# Mutating a minibinder against ribosomal RNA small subunit methyltransferase G

The binder covered a mostly helical patch of ribosomal RNA small subunit methyltransferase G from Ruminobacter, where a tryptophan and a tyrosine lie among lysines and other polar side chains. The 91-residue minibinder faced it chiefly with helix 2. All structures and binding changes here were predicted, and none was measured.

Target sequence: MSRLEEKLEKGLKFTGIEITEEQKALLLNFIRLMDKWNKTYNLTSIRDVEQMVDKHLIDSIVVSEYLKGSTFIDVGTGPGLPGIPLAIINPDKNFYLLDSQSKRVNFIKQVKREFNIKNIFPILGRCENFENSQANPVHFDGILSRAFASLKDMLSLCGNMADQDTLFLALKGQIDTAELSEISDEYKIININKLKVPQILGERHLIVIGKNNG

Starting binder: MLEVYDRLRAGLQAIRERLKPTLNEEEEIGFQMLFYEVETMVEEFLRVRRRTGGDEAVLEALQRRHKARFRAMVAELLEKIAARLAREAAQ

Computed backbone of the complex, before any changes:
């Protein structure tokens, strides 16, 4: 068993997440490919592939239990985080992976092609300019993001993707109560979940937000 | 108008084939990135064509931007390759 495999097994045991051997292999191959491309394209600031196990894989997959529904969009996904790890362990869900930088979208295309990951859909663009297909509009059950400095910005910029049944899934470190109180009355915080992550990651939270309507 | 992207792809392939014996792994990844860039530009072109009802002026402006960006990216990769080969020759 390689050092990466041992590190992933340790993280999986800590979190209590059970996945198949095929899914473990895909997760590790994903970070190996990221490490390879990162030498040229600076896809992530994490330069050590062993650190990617906790900082990219474990930090992503702990979100899985909170995914309700079948169709998600990961806004500002970067090199596919958290979306690709989530798609690997949830093959029956669909993940749209939106980023404004073509080099990051192109890397995701390579991951999709090389590992035959059918449930990821890379998109070049910005969330505020997202245009759904008129012929086959996509409903999102969840909008995932860790790319926004504030919840107010996430809701303001990504609201055009959401309907009354859409949940915003904001990945945050520490909870800032002032930030929570600044959310428009158009939205409500449904819950705040402390994620079970290894100590090296610090605190991680998932804030679930829905539209507040009549 | 899609012929523009076929020509970009063909030119890139010709350059890659000429350089193939000298490329290292990082430079091969660079070429792969550029091939995906053309694919992504085609996707953007098709989206804009649908949105604008095929507005020729908008599409021509988009293609000019695509060609300029693509040429700059190719030049950057070729400069990196040339710099590496010069360093190796000096050793």

Each mutant was made from, and compared with, the best design so far, called the parent.

## E25Q

The short version for E25Q: likely much worse binding. Binder E25, on helix 2, had packed against target K36 and formed a salt bridge with it. Glutamine keeps the size but drops the charge, and the mutant could not be placed reliably, suggesting that the ion pair mattered.

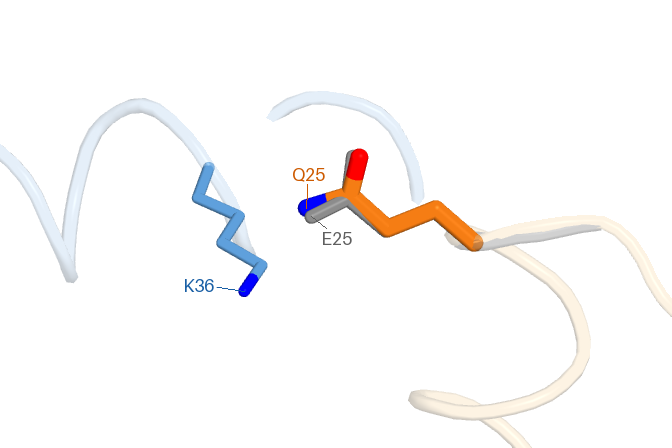
E25Q beside target K36, overlaid on the parent's pose, with the old side chain gray, the new one orange and the target's residues blue. Each close-up shows one of several predicted models, with close polar atoms joined by dashes; the description keeps to bonds found in a majority of the models.

## E44H

Following E44H, the target was predicted to be bound far more weakly than by the parent. Binder E44, on helix 2, had no consistent contact with the target, yet the mutant had no dependable binding position. The contacts did not explain this.

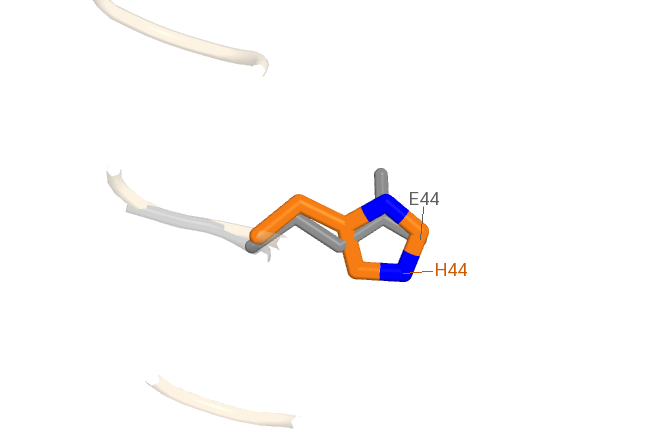
E44H, with no target residue near enough to draw.

## M33N

Set against the parent, M33N was far inferior in predicted binding. Binder M33, in helix 2, had nestled against target W37, Y41, K103 and N106. The mutant's placement was uncertain, probably because short, polar asparagine cannot cover aromatic rings as a flexible, greasy methionine does.

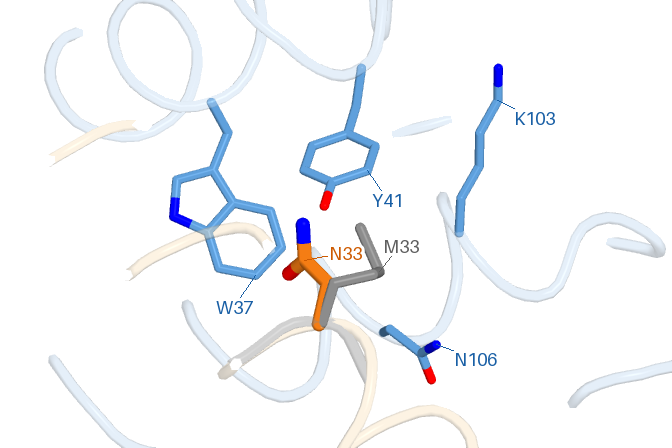
M33N overlaid on the parent's pose, with target W37, Y41, K103 and N106.

## Y36L

For Y36L, the verdict was likely much better binding. Binder Y36, on helix 2, had lain against target N106, K109, Q110 and R113, hydrogen bonding to Q110. Leucine kept only the packing with N106 and K109. Binder Q32 gained a hydrogen bond to Q110, while binder E39 lost its salt bridge to K109. A smaller hydrophobic side chain may have fitted better and left Q110 free for Q32. This mutant became the parent.

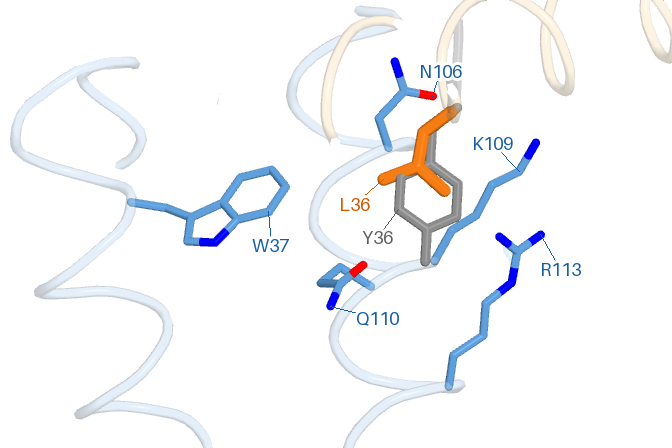
Y36L with target W37, N106, K109, Q110 and R113.

## L8M

With L8M, the target was expected to be held less well than by the parent. Neither side chain at this helix 1 position made lasting contact with the target, but a hydrogen bond from binder E26 to target T40 disappeared. Altered packing within the binder might have shifted the interface indirectly.

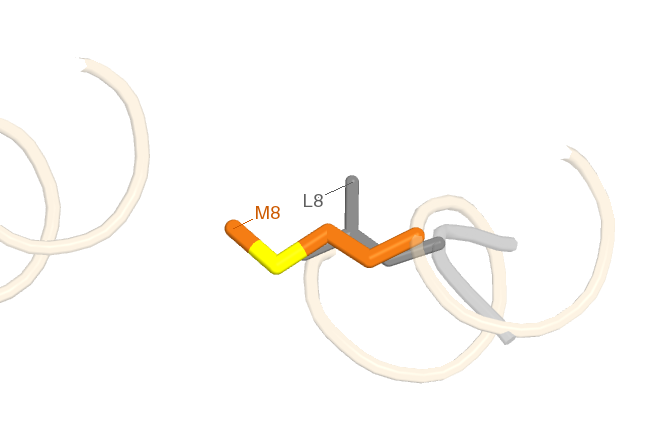
L8M, with no target residue close enough to show.

## E44H on the Y36L parent

Compared with this parent, E44H was about equal in modelled binding. Binder E44 only grazed target L124, and histidine made no regular contact. The same mutation had fared badly in the starting design, so its effect apparently depended on the background.

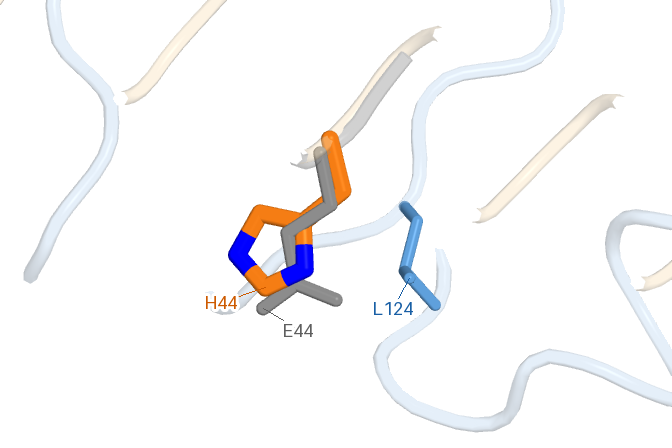
E44H near target L124.

## T40S

In short, T40S likely made binding much worse. Binder T40, on helix 2, had hydrogen bonded to target N106 and K109 and rested against L124. Serine retains the hydroxyl, yet no reliable binding position emerged. Threonine's methyl probably supplied packing and helped orient that hydroxyl.

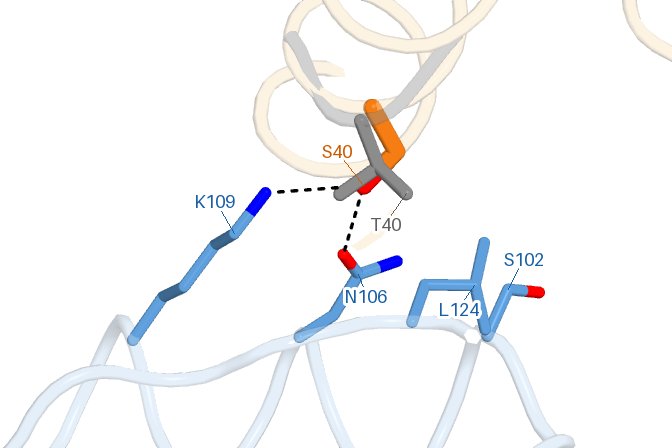
T40S with target S102, N106, K109 and L124.

## L36E

After L36E, the target was predicted to be bound far less well. Binder L36 had packed against target N106 and K109, and the mutant did not settle convincingly on the target. Although a nearby lysine might seem to invite glutamate, this spot apparently needed nonpolar contact, perhaps with the lysine's hydrocarbon stem.

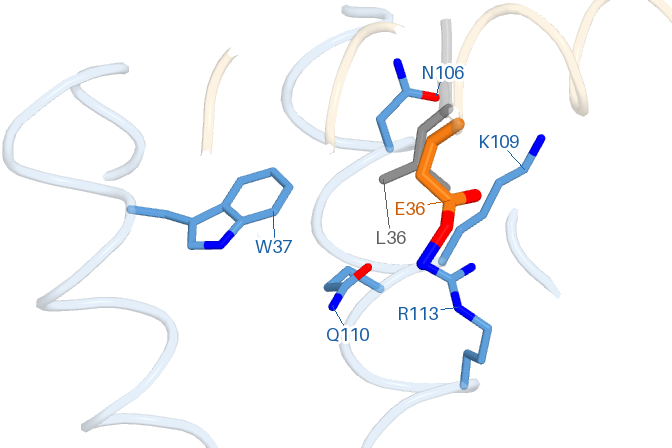
L36E with target W37, N106, K109, Q110 and R113.

## E37A

Next to the parent, E37A was far inferior in computed binding. Binder E37, on helix 2, had hydrogen bonded to target S102 and N106. Alanine can make neither bond, which plausibly explains why the model could not position the mutant with confidence.

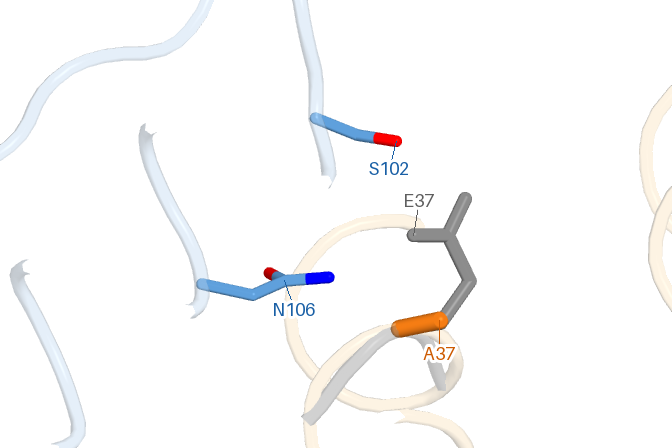
E37A overlaid on the parent's pose, with target S102 and N106.

## E25L

The upshot for E25L: likely much worse binding. Binder E25's salt bridge and packing with target K36 were gone, and the binder sat differently, with L25 against target S181, I183 and I189. Both uncharged replacements had now done badly, pointing to the negative charge as what helped hold this end of the helix.

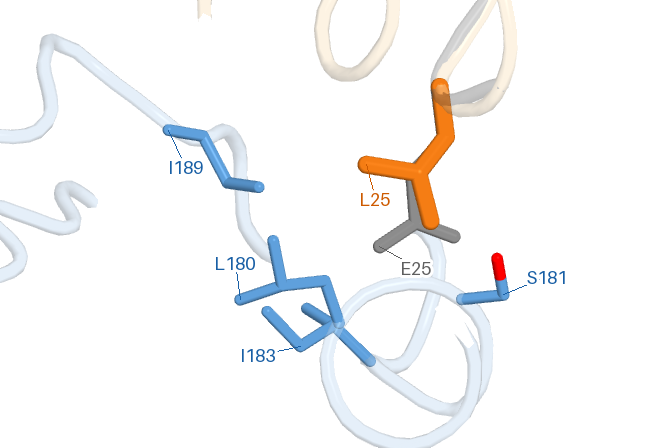
E25L with target L180, S181, I183 and I189, the parent overlaid on the new pose.

## Q32R

Following Q32R, the target was predicted to be bound better than by the parent. Like glutamine, arginine at this helix 2 position packed against target W37 and Q110 and hydrogen bonded to Q110. It also brought a positive charge near target R113, normally unfavorable. Its longer side chain may have covered the tryptophan better, though the contacts alone did not show why it gained. Q32R was carried forward alongside Y36L.

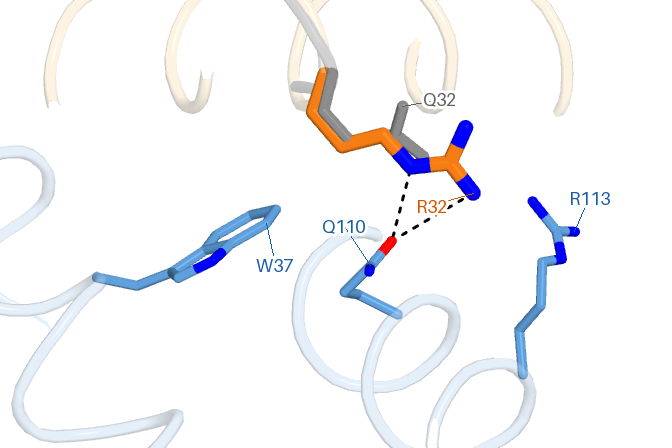
Q32R with target W37, Q110 and R113.

## P21G

Set beside the parent, P21G was indistinguishable in predicted binding. Swapping rigid proline for flexible glycine can alter a backbone, but neither residue at this helix 1 position engaged the target. The parent was kept.

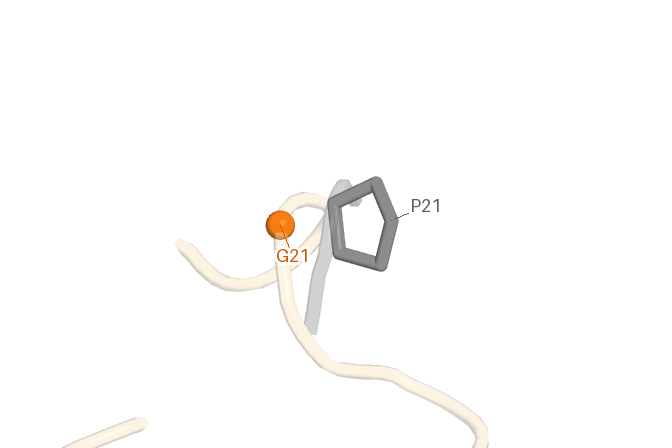
P21G, with no target residue within drawing range.

## T40D

The short answer for T40D was likely much worse binding. Binder T40 had bonded to target N106 and K109 and touched L124, whereas the mutant lacked a trustworthy placement. Aspartate could in principle pair with K109, but like serine it has no methyl, again suggesting that polarity alone was insufficient.

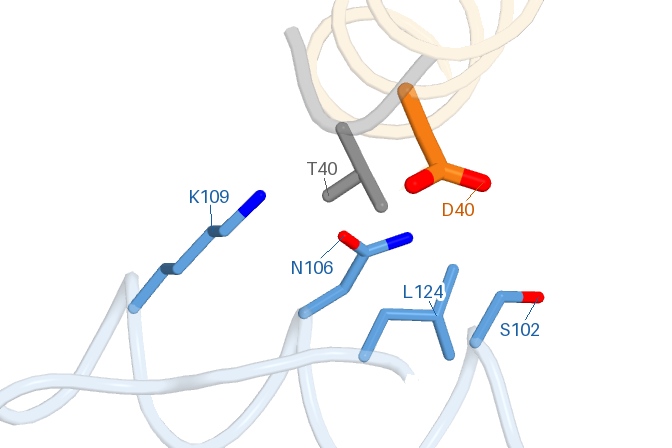
T40D with target S102, N106, K109 and L124.

## D55N

With D55N, the target was expected to be bound about as well as before. This binder loop position made no persistent target contact with either side chain. Binder R32 was no longer close to the like charge of target R113, but that brought no evident benefit, and the parent stayed.

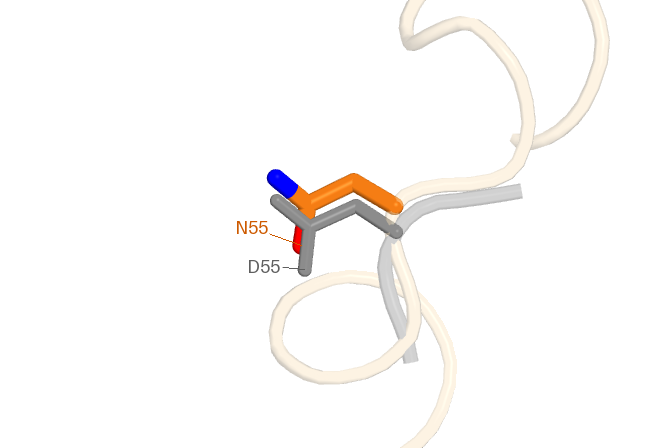
D55N, with no target residue near enough to appear.

## R69H

Against the parent, R69H was roughly level in modelled binding. Binder R69, on helix 3, had hydrogen bonded to target S102, which the shorter histidine only brushed. That bond seemed dispensable, perhaps because binder E37 also served S102. The mutation was not kept.

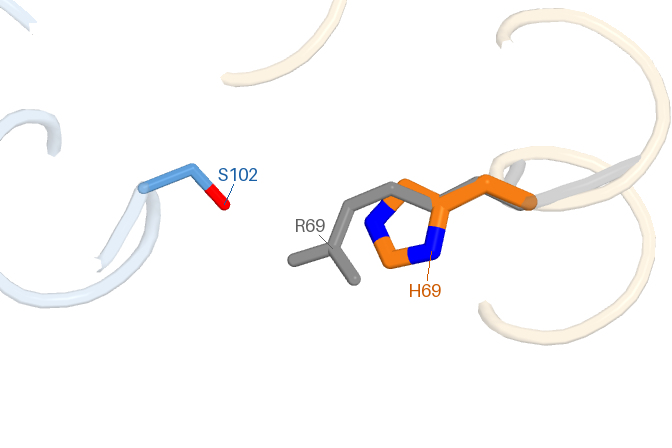
R69H near target S102.

## G30A

In brief, G30A likely made binding worse. Glycine and alanine at this helix 2 position of the binder both made only glancing contact with target Y41. The added methyl may have crowded the fit, but the contacts gave no clear cause.

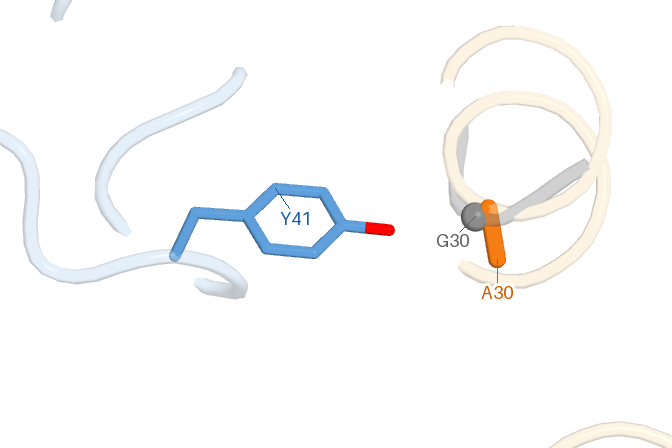
G30A near target Y41.

## The resulting design

The best design overall carried Y36L and Q32R. It was predicted to bind far better than the start, with a confidently modelled interface.

Final binder: MLEVYDRLRAGLQAIRERLKPTLNEEEEIGFRMLFLEVETMVEEFLRVRRRTGGDEAVLEALQRRHKARFRAMVAELLEKIAARLAREAAQ

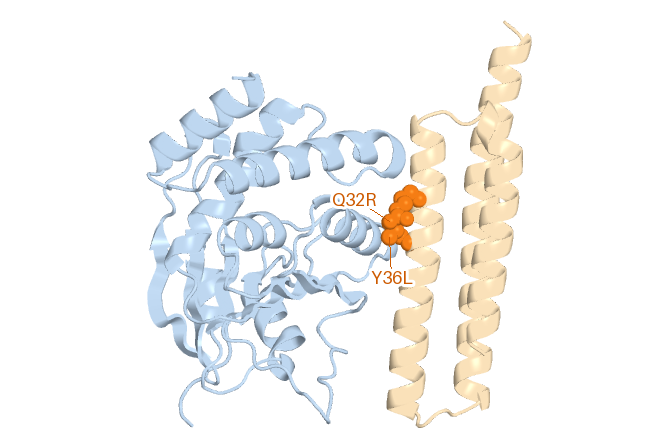
The final complex, with the target pale blue, the binder pale orange and the side chains changed from the start as orange spheres.

## What this target wants

The predictions favored a hydrophobic core along binder helix 2: methionine at 33, with the untested I29, covering target W37 and Y41, and leucine at 36 in preference to tyrosine or glutamate. Around it they favored glutamate at 25 for target K36, glutamate at 37 for S102 and N106, threonine at 40 for N106, K109 and L124, and arginine at 32 for W37 and Q110.

Binder E39 and E43 formed salt bridges with target R113 and K109 in the final model, while binder R47 bonded to the backbone of L124 and R51 lay against E131, but none of these was tested. Binder positions 21, 55 and 69 tolerated the mutations tried, as did 44 once Y36L was present.

The predictions argued against neutralizing binder E25, making 33 or 36 strongly polar, stripping E37 or T40 of their bonding and packing groups, enlarging G30, or swapping L8 for methionine. Despite the target's many positive charges, adding an acid at 36 or 40 was heavily disfavored.